The target was a DUF3572 domain-containing protein from Rhodospirillales, possibly a single domain of it.

Target sequence: MGVTAKQGSAPQGGAATQAEIVALRALAWLMSDEDRALRFLTASGCDATSLRRRANDPLLLGSVLDVIMEDEASLIEFSAWADLEPAAAARARRLLPGAWSESQLP

Starting nanobody, numbered sequentially along the chain: QVQLVETGGGLVQAGGSLRLSCATSGFNFELDISGWYRQAPGKERELVASIIGGFLTDYADSVKGRFTISRDNAKNTISLEMNSLKPDDTAVYYCNIESLLQKGEENWGQGTQVTVSS

Backbone model:
Amino acid sequence: MGVTAKQGSAPQGGAATQAEIVALRALAWLMSDEDRALRFLTASGCDATSLRRRANDPLLLGSVLDVIMEDEASLIEFSAWADLEPAAAARARRLLPGAWSESQLP
Amino acid sequence: QVQLVETGGGLVQAGGSLRLSCATSGFNFELDISGWYRQAPGKERELVASIIGGFLTDYADSVKGRFTISRDNAKNTISLEMNSLKPDDTAVYYCNIESLLQKGEENWGQGTQVTVSS
């Protein structure tokens, strides 16, 4: 275990989990092309005001990954853009809220 | 080091126009929220306009149709074109940029005074 934030000032403010970072990069990828962005905003019901407010909301971030993973071409393209293996999005999704529904089986 | 420098403020007659410019440097953003805020004496600082991704804009109701925000990523500039100015637009205007990847980092300029005379 490396040096903790208790001795420094850096990690507490604005630090995000790896899953959140992957999802934020996915949002950045979606917003980097107007056509992709508009399709996402329409599908999610978000507008500029709500996106500004909710960008660090883990529920929104999970839904961003859901949108990308529903389309194989999008998943491959995002993964290449982010220099990530395609499985990284699925791993990040499982660590964000809204993925628990798969665990209701006994 | 992140730097934001506002220019373009001044004194203008009601009905006139000004264009504010915010030169940005020291940024390396994949995605940011850029905006202009203003604060009149005795009032709270309020959002005037914001832009996400260089195209997704939002405006305060009081300025819709009169003000236009834009961002030029090649020139690292955030601009606010202000038309049909009213005395109520008198305020110090600040540009702001916030990275979506690291929330809690707010970057503000020094502000530029806009005074609209009747």

No binder described here was made or assayed, and all structures and effects on binding are predictions.

## Trial 1: Gly54Glu

The binder's Gly54, in CDR2, had no consistent contact with the target. Gly54Glu was predicted to bind about as well as the parent (the best design so far) and was not kept. The glutamate only grazed target Met31, and the pose shifted, trading some neighboring contacts for others. The new side chain probably added too little to matter.

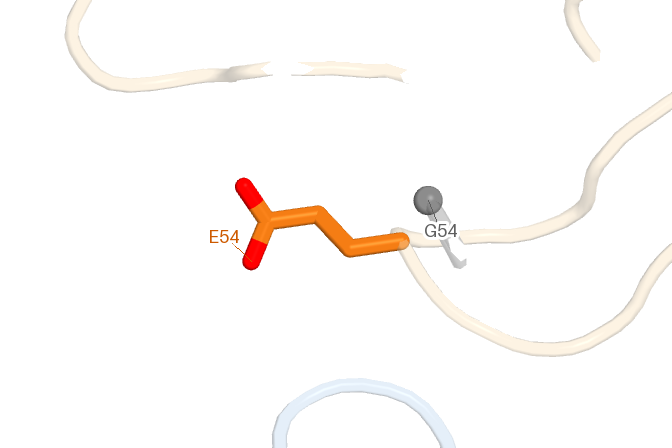
Gly54Glu, with no target residue near enough to draw; close-ups show old side chains in gray, new ones in orange and target residues in blue. Each close-up shows one of several predicted models, with close polar atoms joined by dashes; only those that persist from model to model count as bonds in the text.

## Trial 2: Gln102Arg

Gln102, in the binder's CDR3, likewise had no stable partner. The predicted effect of Gln102Arg was neutral, and the parent stayed. Arginine also failed to engage the target, which suggested that this side chain contributed little.

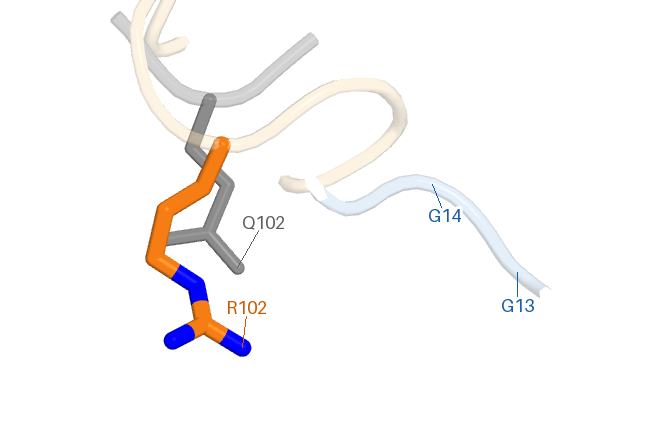
Gln102Arg, with target Gly13 and Gly14.

## Trial 3: Leu31Lys and Ile52Pro

The binder's Leu31 (CDR1) lay against a helical patch of target Leu27, Ala28 and Met31, while its Ile52 (CDR2) touched target Leu51. With Leu31Lys and Ile52Pro, the design was far less likely to bind, by the model, and was dropped. No reliable pose emerged. A charge on a nonpolar patch or a proline distorting CDR2 could each have been responsible.

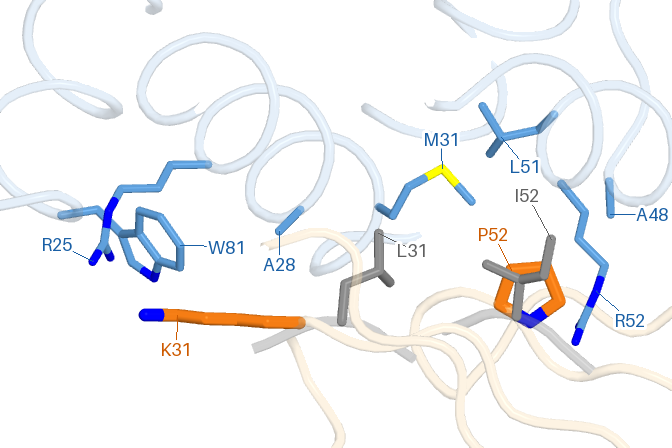
Leu31Lys and Ile52Pro, with target residues including Ala28, Met31 and Leu51.

## Trial 4: Glu30Lys and Leu101Phe

The binder's Glu30 (CDR1) formed a salt bridge with target Arg25, and its Leu101 (CDR3) rested on target Leu24. Glu30Lys with Leu101Phe had a strongly negative predicted effect, so neither was kept. The model could not place this variant with confidence. Lysine would be expected to repel Arg25, although crowding by the phenylalanine may also have contributed.

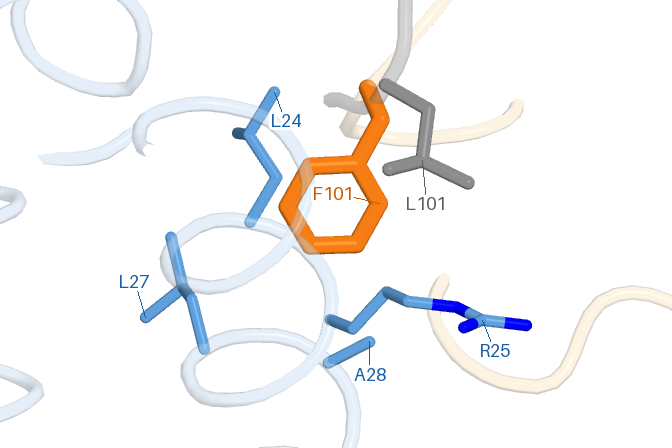
Leu101Phe, with target Leu24, Arg25, Leu27 and Ala28.

## Trial 5: Asp58Trp

Asp58, in the binder's CDR2, touched target Ala48, hydrogen-bonded to Thr49 and formed a salt bridge with Arg52. The Asp58Trp variant was predicted to bind far worse and was discarded. Its placement was uncertain. A bulky, uncharged ring was probably a poor substitute for a carboxylate at this polar site.

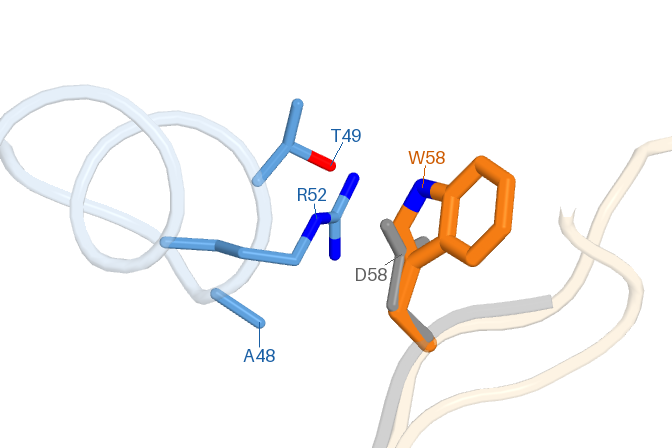
Asp58Trp laid onto the parent's pose, with target Ala48, Thr49 and Arg52.

## Trial 6: Lys103Arg

The binder's Lys103, in CDR3, lay against Asn56 in a target loop. Lys103Arg was predicted to bind better and became the parent. The pose shifted, and the arginine hydrogen-bonded to the backbone of target Arg52. Because the charge was unchanged, the gain may have come from the guanidinium group's longer reach and greater capacity for hydrogen bonding.

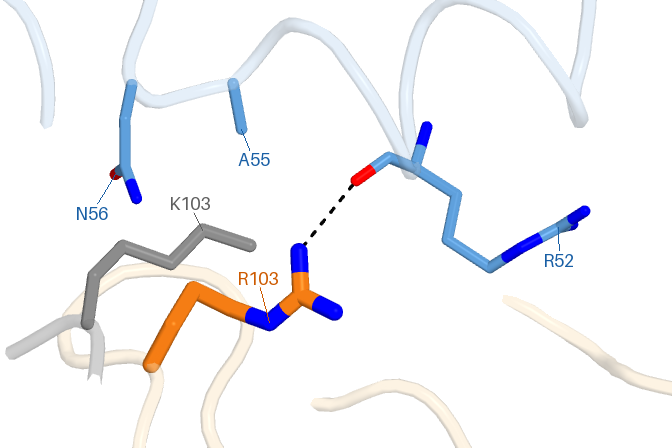
Lys103Arg, with target Arg52, Ala55 and Asn56.

## Trial 7: Leu31Thr and Leu100Phe

The binder's Leu31 covered target Leu27, Ala28 and Met31, and its Leu100 (CDR3) touched target Ala55. The predicted effect of Leu31Thr with Leu100Phe was negative, and the parent was retained. In a shifted pose, Thr31 held only Ala28, while Phe100 reached Leu27 and Met31 as well as Ala55. The binder's Glu30 lost its salt bridge to target Arg25. That loss may have outweighed the ring's new contacts, but it could not be assigned to either swap.

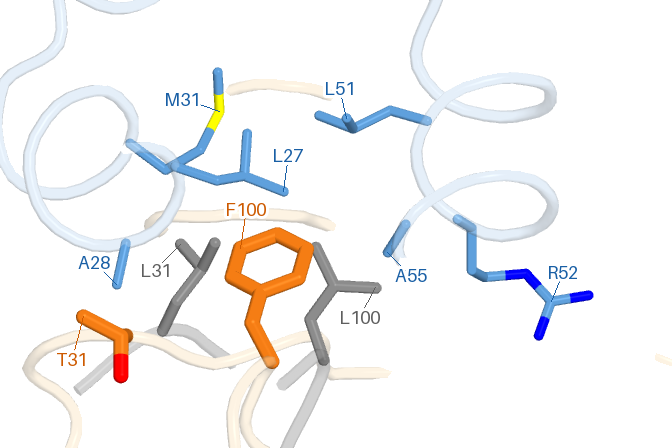
Leu31Thr and Leu100Phe, with target residues including Leu27, Ala28, Met31 and Ala55.

## Trial 8: Gly53Ala and Leu101Gly

The binder's Gly53 (CDR2) had no lasting contact, and its Leu101 sat against target Leu24. Together, Gly53Ala and Leu101Gly made binding more likely, by the model, and both were carried forward. Ala53 met target Met31, whereas Gly101 only brushed Leu24, Ala55 and Asn56. The binder's framework Leu47 gained contact with target Arg52, and its Arg103 lost the hydrogen bond to that residue's backbone. The added methyl group may have filled a gap, or glycine may have let CDR3 settle more easily.

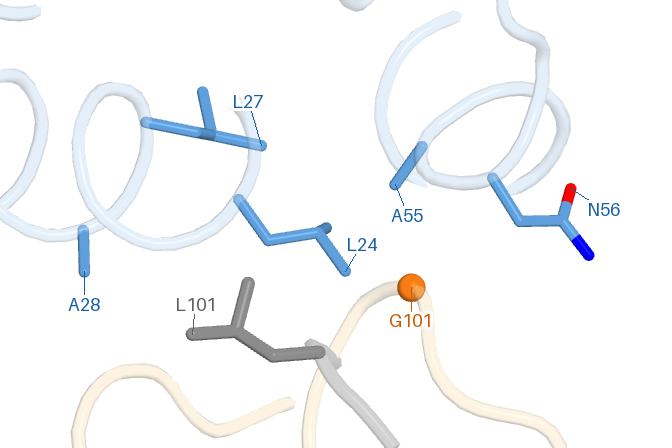
Leu101Gly, with target residues including Leu24, Ala55 and Asn56.

## Trial 9: Ser50Trp and Ile52Phe

In the binder's CDR2, Ser50 only skimmed target Arg52, and Ile52 contacted target Leu51 and Arg52. Ser50Trp with Ile52Phe had a positive predicted effect, and this design became the parent. The pose shifted, with Trp50 lying against target Ala48 and Arg52 and Phe52 taking over the patch of Leu27, Ala28 and Met31. The binder's Leu31 moved from that patch to target Ile21, Leu24 and Arg25. The rings probably helped by covering more nonpolar surface, although their separate shares were unknown.

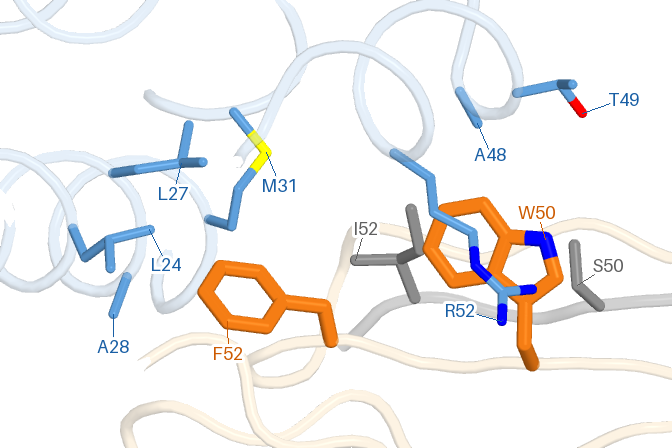
Ser50Trp and Ile52Phe, with target residues including Leu27, Ala28, Met31, Ala48 and Arg52.

## Trial 10: Phe55Tyr

The binder's Phe55 (CDR2) lay along target Met31, Ser32, Asp33 and Glu34, with a backbone-to-backbone hydrogen bond to Met31. Phe55Tyr left predicted binding essentially unchanged and was not adopted. Tyrosine reproduced the same contacts, so the ring and backbone seemed to do the work, with the hydroxyl merely tolerated.

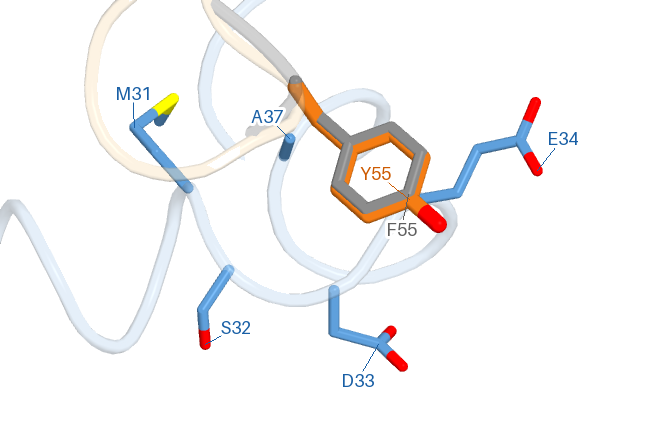
Phe55Tyr, with target Met31, Ser32, Asp33, Glu34 and Ala37.

## Trial 11: Phe52Arg

The binder's Phe52 covered target Leu27, Ala28 and Met31. By the model, Phe52Arg made binding far less likely, and the parent stood. No dependable pose was found. Isoleucine and phenylalanine had both been accommodated here, suggesting that the site needed a hydrophobic side chain. A positive charge near the target's own Arg52 may have added to the cost.

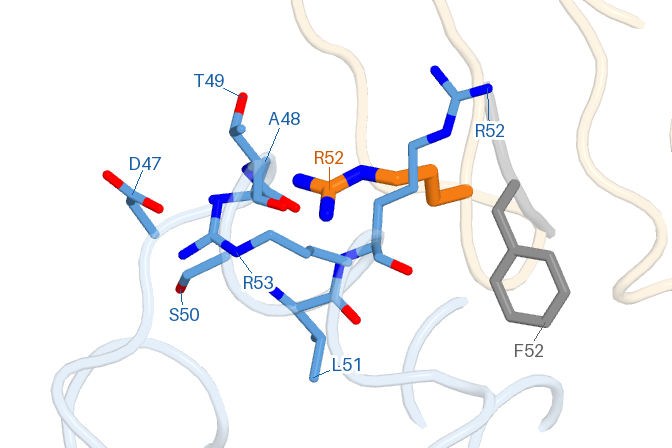
Phe52Arg laid onto the parent's pose, with target residues including Ala48, Leu51 and Arg52.

## Trial 12: Leu100Thr and Arg103Leu

The binder's Leu100 touched target Leu24 and Ala55. Its Arg103 by now contacted target Gly13, Ala16 and Asn56, made a backbone hydrogen bond with Gly14 and formed a salt bridge with Glu20. The combination of Leu100Thr and Arg103Leu was predicted to bind far worse and was rejected. The model did not settle on a pose. Leucine could not sustain the salt bridge and threonine offered less nonpolar surface, so either swap was a plausible cause.

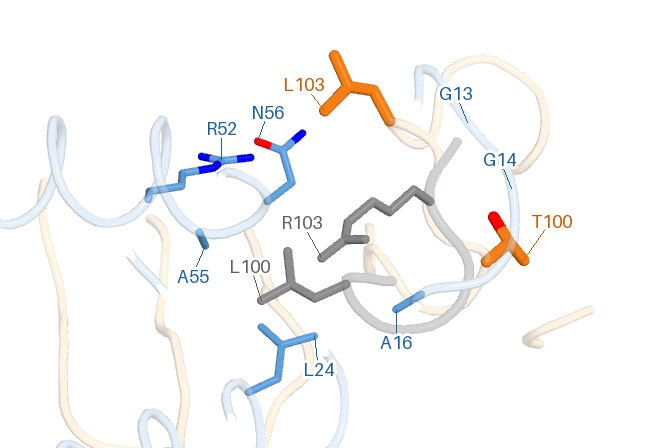
Leu100Thr and Arg103Leu laid onto the parent's pose, with target residues including Gly14, Leu24, Ala55 and Asn56.

## Trial 13: Asp58Thr

In this parent, the binder's Asp58 touched target Ala48 and hydrogen-bonded to Thr49, without its earlier salt bridge. The predicted effect of Asp58Thr was strongly negative, and aspartate was retained. The variant could not be positioned reliably. Since both a small and a large neutral residue had fared badly, the carboxylate itself probably mattered, perhaps as a hydrogen-bond acceptor near the positive charge of target Arg52.

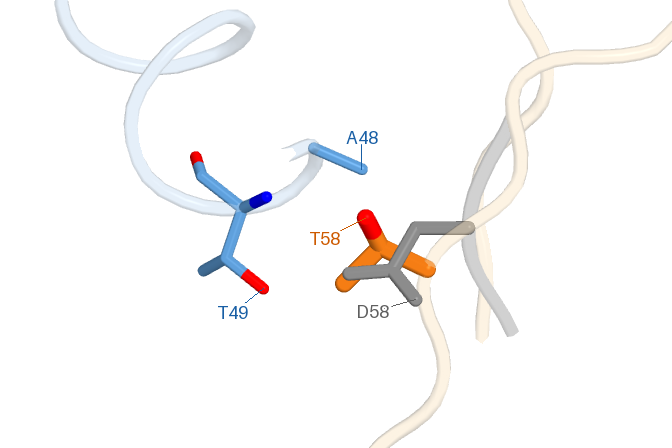
Asp58Thr, with target Ala48 and Thr49.

## Trial 14: Leu56Phe

The binder's Leu56 (CDR2) sat among target Met31, Leu41, Ala48 and Leu51. Leu56Phe was predicted to bind worse and was set aside. The ring kept these contacts except Leu51. The binder's Phe55 lost both its packing and its backbone hydrogen bond with target Met31, and its Leu31 lost target Ile21. Although the binder's Tyr37 gained a hydrogen bond to target Arg52, phenylalanine seemed too large to fit without disturbing its neighbors.

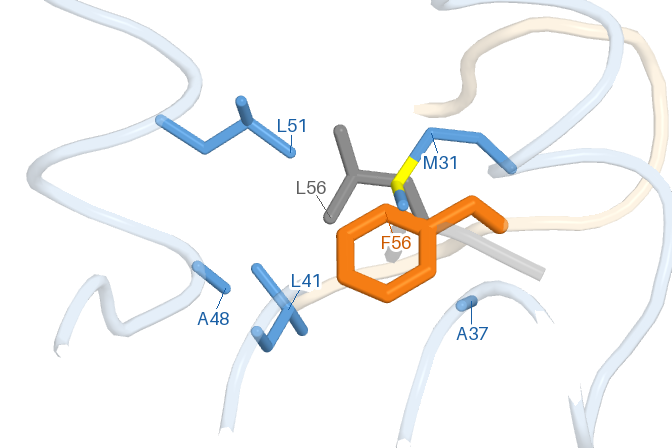
Leu56Phe, with target Met31, Ala37, Leu41, Ala48 and Leu51.

## Trial 15: Leu31Ile and Asp58Glu

The binder's Leu31 contacted target Ile21, Leu24 and Arg25, and its Asp58 engaged target Ala48 and Thr49. With Leu31Ile and Asp58Glu, the design was about as likely to bind, by the model, so the parent remained. Ile31 kept Leu24 and Arg25 but lost Ile21, while Glu58 left Ala48 but preserved the hydrogen bond to Thr49. Both swaps were probably tolerated because they conserved the side chain's chemistry.

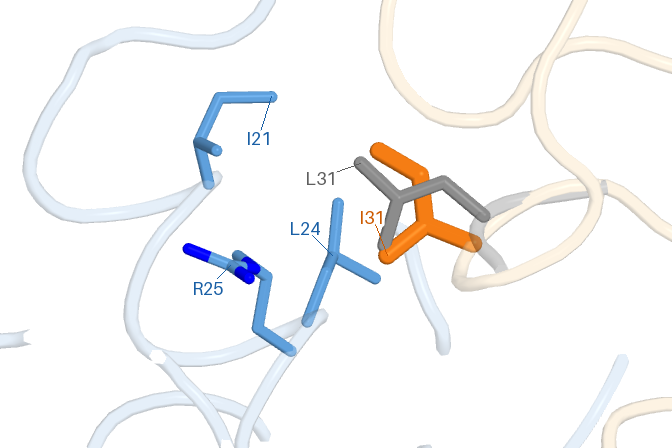
Leu31Ile, with target Ile21, Leu24 and Arg25.

## Trial 16: Gly101Leu and Arg103Gly

The backbone of the binder's Gly101 hydrogen-bonded to that of target Ala16, and its Arg103 engaged the same target loop along with Glu20 and Asn56. Gly101Leu with Arg103Gly had a large negative predicted effect and was not kept. Leu101 touched target Ile21 but lacked the backbone bond, Gly103 held no consistent contact, and the binder's Leu31 lost Ile21. CDR3 had apparently lost its hold on the loop. As in trial 12, removal of the arginine was suspect but not isolated.

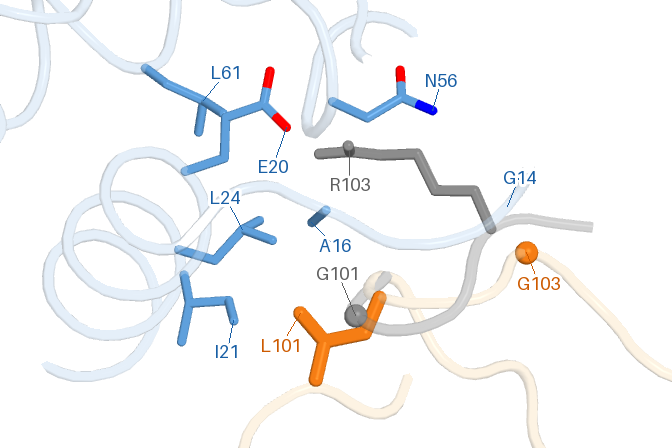
Gly101Leu and Arg103Gly, with target residues including Gly14, Ala16, Glu20 and Ile21.

## Trial 17: Glu30Ser

The binder's Glu30 paired with target Arg25 and lay against Trp81. Glu30Ser was predicted to bind far worse, leaving the parent in place. The model gave no trustworthy pose. Serine was probably too short to reach Trp81 and had no charge to offer Arg25. This lone swap supported the inference from trials 4 and 7 that the salt bridge was important.

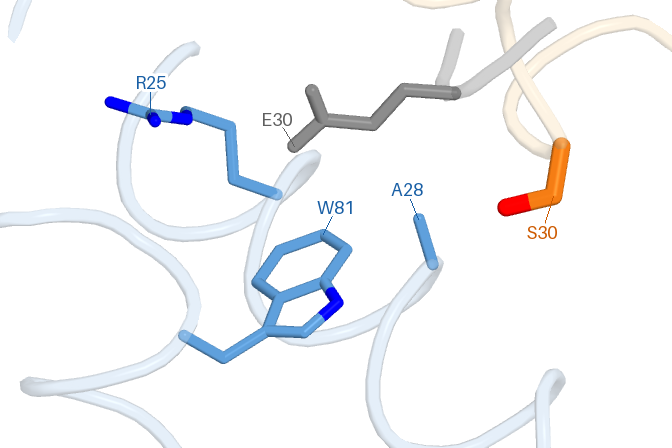
Glu30Ser, with target Arg25, Ala28 and Trp81.

## Final design

The best design came from trial 9 and carried Ser50Trp, Ile52Phe, Gly53Ala, Leu101Gly and Lys103Arg. It was predicted to bind far better than the starting nanobody, with a confidently modelled interface.

Final sequence: QVQLVETGGGLVQAGGSLRLSCATSGFNFELDISGWYRQAPGKERELVAWIFAGFLTDYADSVKGRFTISRDNAKNTISLEMNSLKPDDTAVYYCNIESLGQRGEENWGQGTQVTVSS

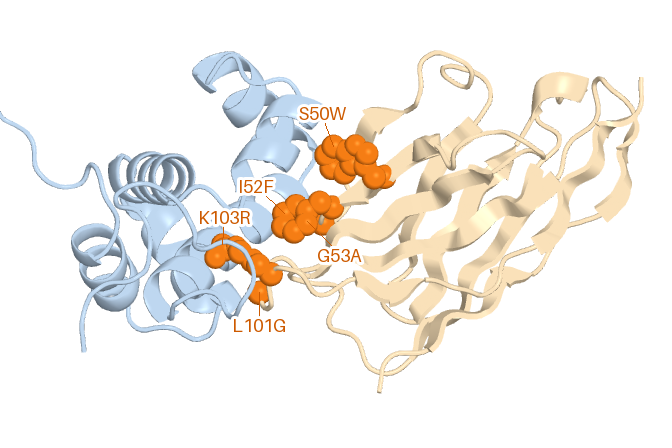
The final complex, with the target in pale blue, the binder in pale orange and side chains that differ from the start as orange spheres.

## What the predictions favored

The predictions favored hydrophobic cover of the target's helices, chiefly from CDR2. The binder's Phe52 and Ala53 converged on target Ala28 and Met31, its Trp50 lay against target Ala48 and Arg52, and its Leu56 fitted between target Met31, Leu41 and Leu51. Binder position 55 accepted phenylalanine or tyrosine. Leucine suited binder positions 31 and 100, both beside target Leu24, and isoleucine also served at 31.

Around this core, the model preferred specific polar partners: glutamate at binder position 30 for target Arg25, either acidic residue at 58 for target Thr49, and arginine at 103 for target Glu20 and the nearby loop. Glycine at binder position 101 bonded to that loop through its backbone, although it was only ever introduced alongside another swap. The lone swaps tried at binder positions 54 and 102 made little predicted difference.

Single swaps argued against removing the binder's acid at 30 or 58, placing a positive charge at 52, or enlarging Leu56 to phenylalanine. Paired swaps suggested, less directly, avoiding polar residues at 31 and 100, proline at 52, bulk at 101 and the loss of Arg103.